The target is the P pilus assembly/Cpx signaling pathway periplasmic inhibitor/zinc-resistance associated protein of Acidobacteriales bacterium 59-55, or possibly one domain of it.

Target sequence: MSSKLNLTDDQKAKITPIIADRQTQMRALMADTSGRRLRKARKAKSIMSDSDKKIQAVLTSDQRKTYAQMKEQRKEQLQERRQQHAGSDMQ

Starting nanobody, numbered sequentially along the chain: EVQLVESGGGLVQPGGSLRLSCAASGYLGNIFFIGWYRQAPGKGREFVAAILTNGLTVYADSVKGRFTISRDNSKNTVYLQMNSLRAEDTAVYYCAAVEGILFPGDYWGQGTQVTVSS

Computed backbone of the complex, before any changes:
Amino acid sequence: MSSKLNLTDDQKAKITPIIADRQTQMRALMADTSGRRLRKARKAKSIMSDSDKKIQAVLTSDQRKTYAQMKEQRKEQLQERRQQHAGSDMQ
Amino acid sequence: EVQLVESGGGLVQPGGSLRLSCAASGYLGNIFFIGWYRQAPGKGREFVAAILTNGLTVYADSVKGRFTISRDNSKNTVYLQMNSLRAEDTAVYYCAAVEGILFPGDYWGQGTQVTVSS
């Protein structure tokens, strides 16, 4: 089970548009077939970093600690999925 | 996995009303919100409204007071009631389900066309 942030309703209302904006920017970037690959990668990283900063600004100090733990757990989960997928592909 | 199917789009005169439906299926336990986005020709996709699992609603400024998002949990369906429609509301409307804050996974429906024209 992932950790819970115990967000208040006010925090949820503030975070929802941040996530929505992130999703629209990422969608537009993924749909753009004319851009160079490195430029798109830098833009994607910037979009995620900017939204992450805005989300953290809404959180309390204790919630930011939990958020950091959730990010580390997510990174580990993605690493495990990538290793399993890579092993299957390599045969 | 989440699947979303939109319906209810159509042609309507300015000042008219439409009700969009988004039928959701699959596991919704990790969803932070279900919402509506729209994309007009030649423009980027923009946020319209969202409803969170606790019933909280959030609206884009351009639609506040005219659009209402709601949910029927017994049918796993989210609605967008659109009143006082204007020509600038013409767009393909997409239902989206967005996972938790860290999981930027999203699920999108196929879209439904709304055309406001006299």

Every structure and binding outcome here was computed, and none came from a measurement.

## Variant 1: L56N

Binder Leu56, in CDR2, lay against target Asp9, Lys12 and Ala13. With L56N, predicted affinity was far lower, and the starting design remained the baseline. Asn56 only grazed Asp9, and binder Tyr37 lost contact with target Thr24. A polar amide was probably a poor substitute for leucine against the alanine methyl and the lysine's carbon chain.

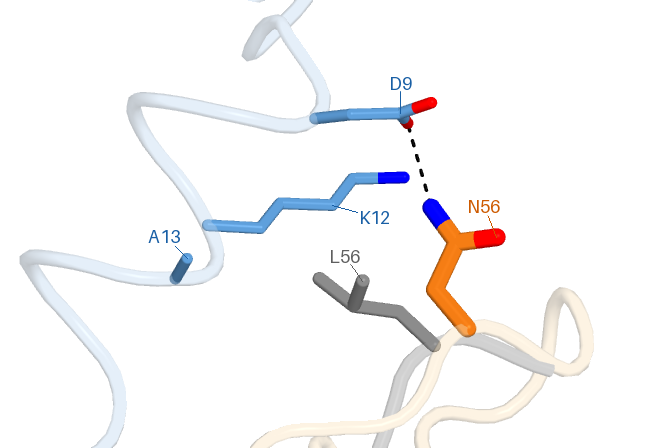
L56N near target Asp9, Lys12 and Ala13, with the old side chain in gray, the new one in orange and target residues in blue. Dashes in these pictures mark polar contacts in a single prediction; a bond that most other predictions lack is treated as absent in the text.

## Variant 2: P104Q

P104Q replaced a CDR3 proline that rested on target Met48. The variant ranked better and became the baseline. Gln104 lay against target Arg74, while binder Phe103 left that arginine for Met26 and Met48, and binder Ile101 reached target Leu5. Removing the proline may have freed the loop to seat its aromatic ring among the methionines.

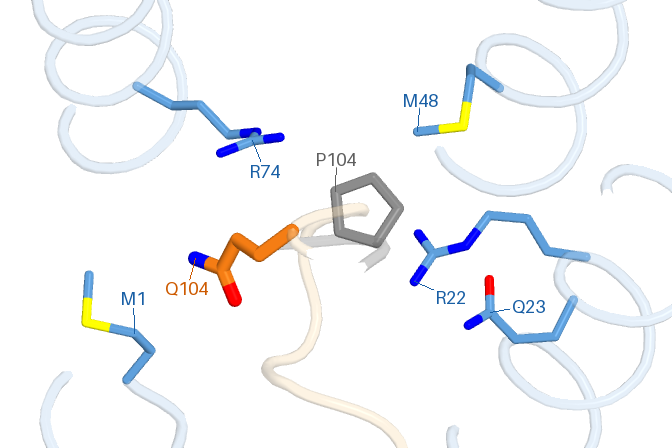
P104Q with target Arg22, Gln23, Met48 and Arg74.

## Variant 3: L56I

L56I changed the branching of binder Leu56, which now touched target Lys12 and Ala13. Predicted affinity was about the same, and leucine stayed. Ile56 contacted Asp9 and Lys12, and binder Leu52 gained target Thr16. A nonpolar side chain of the same size apparently served equally well.

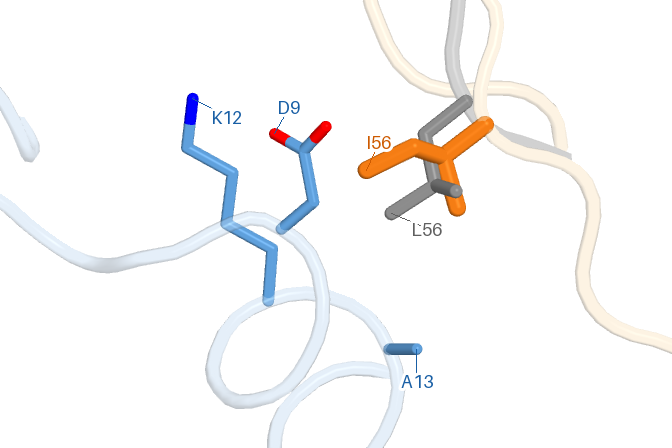
L56I with target Asp9, Lys12 and Ala13.

## Variant 4: L56K

L56K put a positive charge in place of the same leucine, beside target Lys12 and Ala13. The modelled interaction got weaker, so the baseline stood. Lys56 only brushed Asp9 and Ala13, with no salt bridge to the aspartate. Binder Val58 gained Ala13, while binder Arg45 lost its packing with target Arg27. As with asparagine, the likely cost was the loss of snug nonpolar contact.

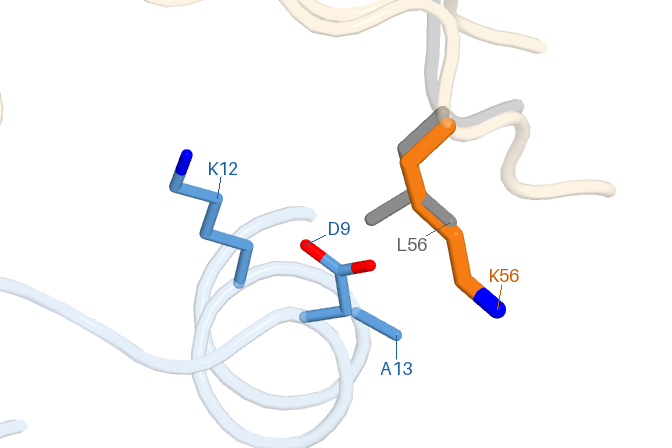
L56K beside target Asp9, Lys12 and Ala13.

## Variant 5: T53R

Binder Thr53, in CDR2, had no consistent contact with the target. The T53R variant was expected to be a stronger binder and became the baseline. Arg53 made no lasting contact either, so the contacts did not explain the gain.

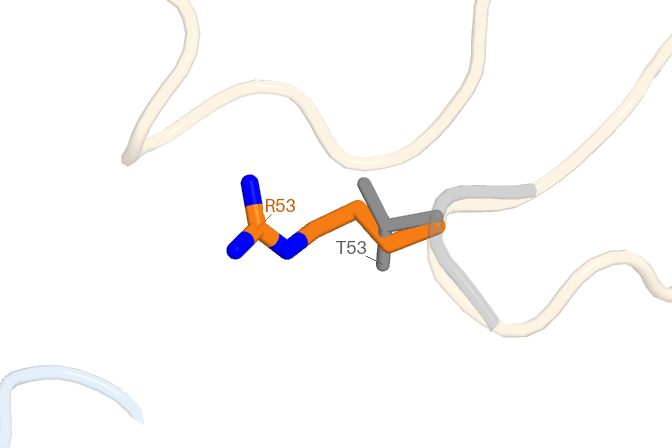
T53R, with no target residue near enough to be drawn.

## Variant 6: A96G

A96G removed the methyl group of binder Ala96, at the base of CDR3, which had no regular partner on the target. Predicted affinity was higher, and the replacement joined P104Q and T53R in the baseline. Gly96 came only lightly against target Gln23, but binder Tyr107 gained a backbone hydrogen bond to that residue, and binder Arg45 and Trp108 reached target Thr24. The extra room or flexibility may have let this face settle closer to the helix.

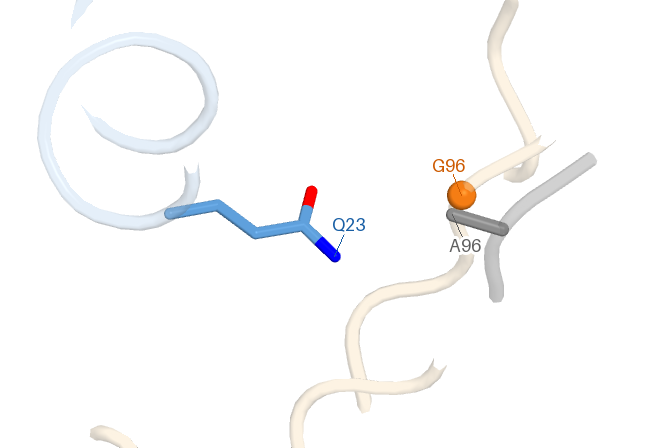
A96G with target Gln23.

## Variant 7: D106G

Binder Asp106, in CDR3, sat against target Gln23. D106G ranked far worse and was dropped. Gly106 formed a backbone hydrogen bond to Gln23, but the side-chain contact was gone, and binder Ile101 lost target Tyr67. The aspartate may have helped hold the loop in a shape that glycine could not maintain.

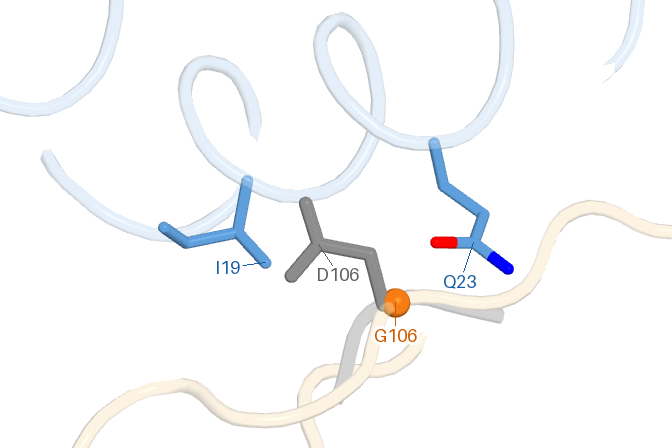
D106G with target Ile19 and Gln23, the old binder laid onto the new pose.

## Variant 8: F33G

F33G removed the CDR1 ring that covered target Thr16, Ile19 and Ala20. The modelled interaction became far weaker, and the baseline was unchanged.

Gly33 had no stable contact, and the interface shifted. Binder Glu99 gained a salt bridge to target Arg22 and a backbone hydrogen bond to Gln23, and binder Phe47 reached Thr16. Binder Tyr37 lost its hydrogen bond to Gln23, while binder Leu56 and Val98 lost Lys12 and Ile19, respectively. The new polar bonds apparently could not make up for the missing ring.

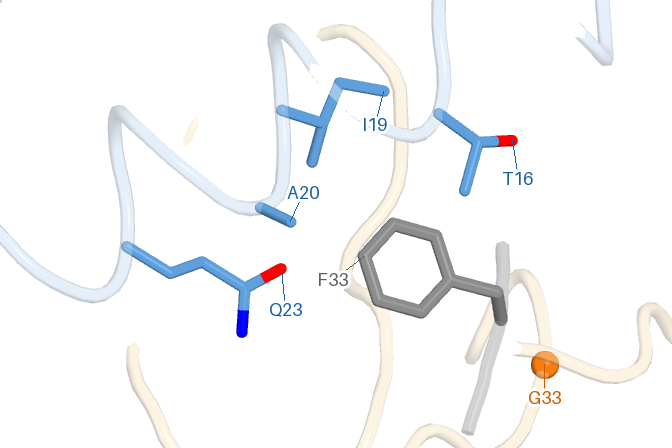
F33G with target Thr16, Ile19, Ala20 and Gln23.

## Variant 9: N54K

Binder Asn54, in CDR2, was hydrogen-bonded to target Asp9. N54K left predicted affinity essentially unchanged and was not carried forward. Lys54 found no steady partner, despite the opposite charge nearby. The original bond probably contributed little, as is common where water competes for polar groups.

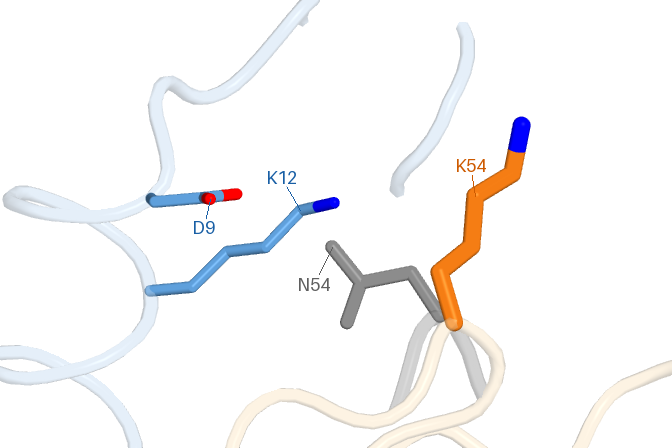
N54K near target Asp9 and Lys12.

## Variant 10: F33I

F33I put a smaller, branched hydrophobe in place of the binder ring over target Thr16, Ile19 and Ala20. This variant was expected to be a far weaker binder, so phenylalanine stayed. Ile33 kept Thr16 and Ile19 but missed Ala20, while binder Ile101 gained target Leu5, Ile15 and Ile55. Hydrophobicity alone seemed insufficient without the breadth of the ring.

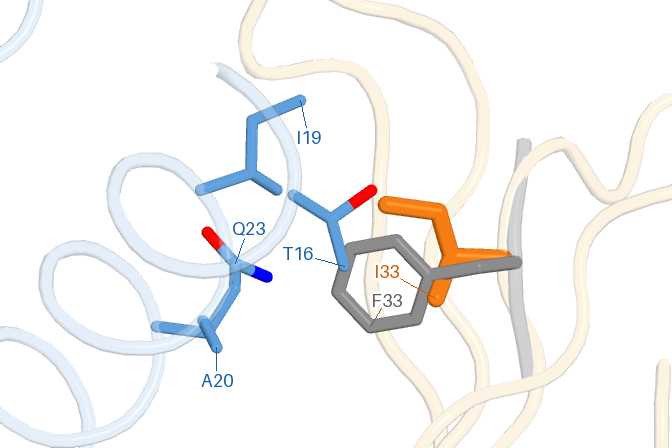
F33I against target Thr16, Ile19, Ala20 and Gln23.

## Variant 11: L52F

L52F enlarged a CDR2 leucine that leaned on target Lys12. It ranked worse and was set aside. Phe52 still touched Lys12, binder Phe47 gained Thr16, and binder Ile101 gained Leu5 and Ile15. However, binder Phe33 lost target Ala20, binder Leu56 lost Ala13, and binder Tyr107 lost its bond to Gln23. The added bulk may have nudged the nanobody out of its seat on the helix.

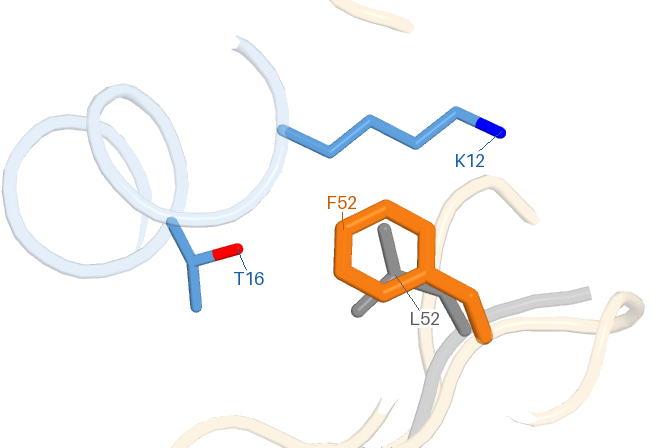
L52F with target Lys12 and Thr16.

## Variant 12: I101Y

Binder Ile101, in CDR3, nestled against target Ile19 and Tyr67 and made a backbone hydrogen bond to Arg22. Predicted affinity was lower with I101Y, and the baseline held. Tyr101 lost those contacts and only skimmed target Leu5 and Met70, while binder Phe103 lost target Met26. Tyrosine was probably too long and rigid for the space between the helices.

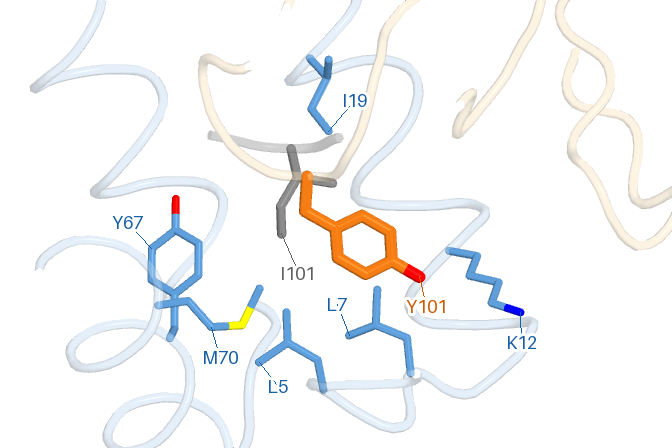
I101Y among target Leu5, Ile19, Tyr67 and Met70.

## Variant 13: L102W

L102W replaced the CDR3 leucine lying along target Tyr67, Met70 and Lys71. The modelled interaction weakened, and leucine was retained. Trp102 touched the same residues, but binder Tyr107 lost its backbone bond to target Gln23. The larger ring found no new partner and may have displaced the loop.

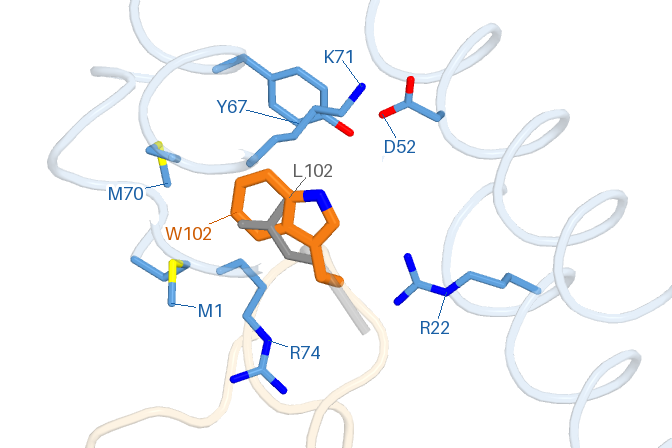
L102W with target Tyr67, Met70, Lys71 and Arg74.

## Variant 14: F33D

F33D introduced a negative charge where binder Phe33 covered target Thr16, Ile19 and Ala20. It ranked far worse and was discarded. The complex could not be modelled with confidence, so no new contacts could be assigned. Like glycine and isoleucine, aspartate lacked the broad ring, and its charge was probably costly on this largely nonpolar patch.

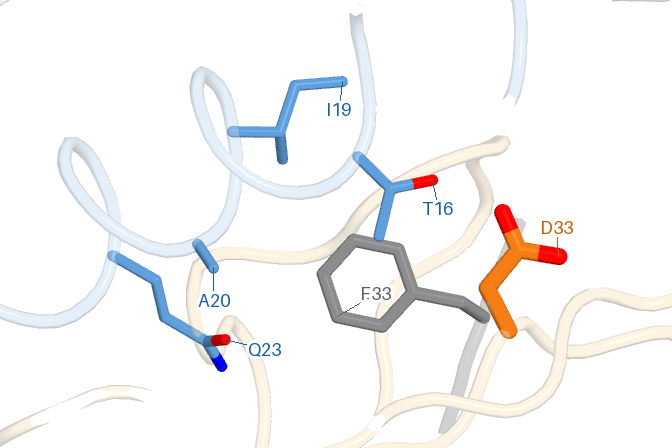
F33D laid onto the earlier design's pose, with target Thr16, Ile19, Ala20 and Gln23.

## Variant 15: A97T

Binder Ala97, in CDR3, made a backbone hydrogen bond to target Gln23. A97T gave lower predicted affinity, leaving the baseline as it was. Thr97 kept that bond, but binder Tyr107 lost its own to Gln23, and binder Trp108 lost Thr24. Binder Ile101 traded target Tyr67 for Leu5, Ile15 and Ile55. A larger, polar side chain may have disturbed the base of the loop.

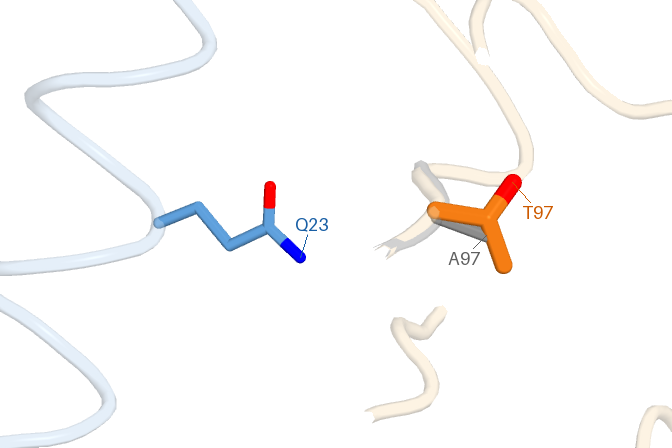
A97T with target Gln23.

## Variant 16: A97S

A97S added only a hydroxyl to the same alanine, whose backbone bonded to target Gln23. The variant was expected to be a weaker binder and was not kept. Ser97 preserved the bond, but binder Tyr107 again lost its bond to Gln23, and binder Ile101 again gained target Leu5, Ile15 and Ile55. The resemblance to threonine suggested that even a small polar group was unwelcome here.

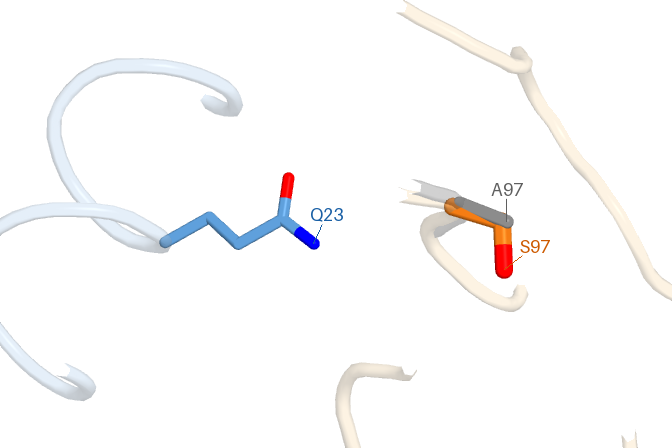
A97S beside target Gln23.

## Final design and target preferences

The best design carried P104Q, T53R and A96G. It ranked far better than the start, and its interface was predicted with confidence.

Final sequence: EVQLVESGGGLVQPGGSLRLSCAASGYLGNIFFIGWYRQAPGKGREFVAAILRNGLTVYADSVKGRFTISRDNSKNTVYLQMNSLRAEDTAVYYCGAVEGILFQGDYWGQGTQVTVSS

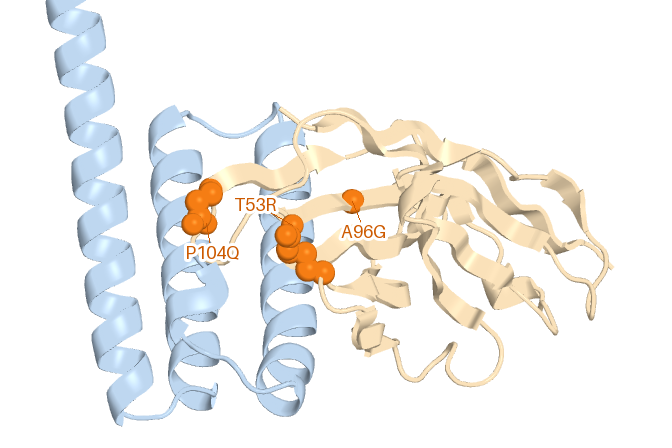
The final complex, with the target in pale blue, the binder in pale orange and the side chains that differ from the start as orange spheres.

The predictions favored nonpolar cover along the target helix from Asp9 to Arg27. Binder position 33 needed its broad phenylalanine ring over Thr16, Ile19 and Ala20. Position 56 suited leucine or isoleucine beside target Lys12, and position 52 preferred leucine to phenylalanine. The hydrogen bond from binder Asn54 to target Asp9 appeared dispensable, while arginine at binder position 53 was favored for reasons that remained unclear.

In CDR3, the predictions favored aliphatic Ile101 and Leu102 against target Ile19, Tyr67, Met70 and Lys71. Glutamine at 104 did better than proline, with binder Phe103 resting on target Met26 and Met48. Around target Gln23, the preferred binder residues were Gly96, Ala97 and Asp106, and the backbone bond from binder Tyr107 was lost in several lower-ranked variants.

The replacements to avoid, by these predictions, were smaller side chains at binder position 33, polar ones at 56 or 97, aromatics at 52, 101 or 102, and glycine at 106.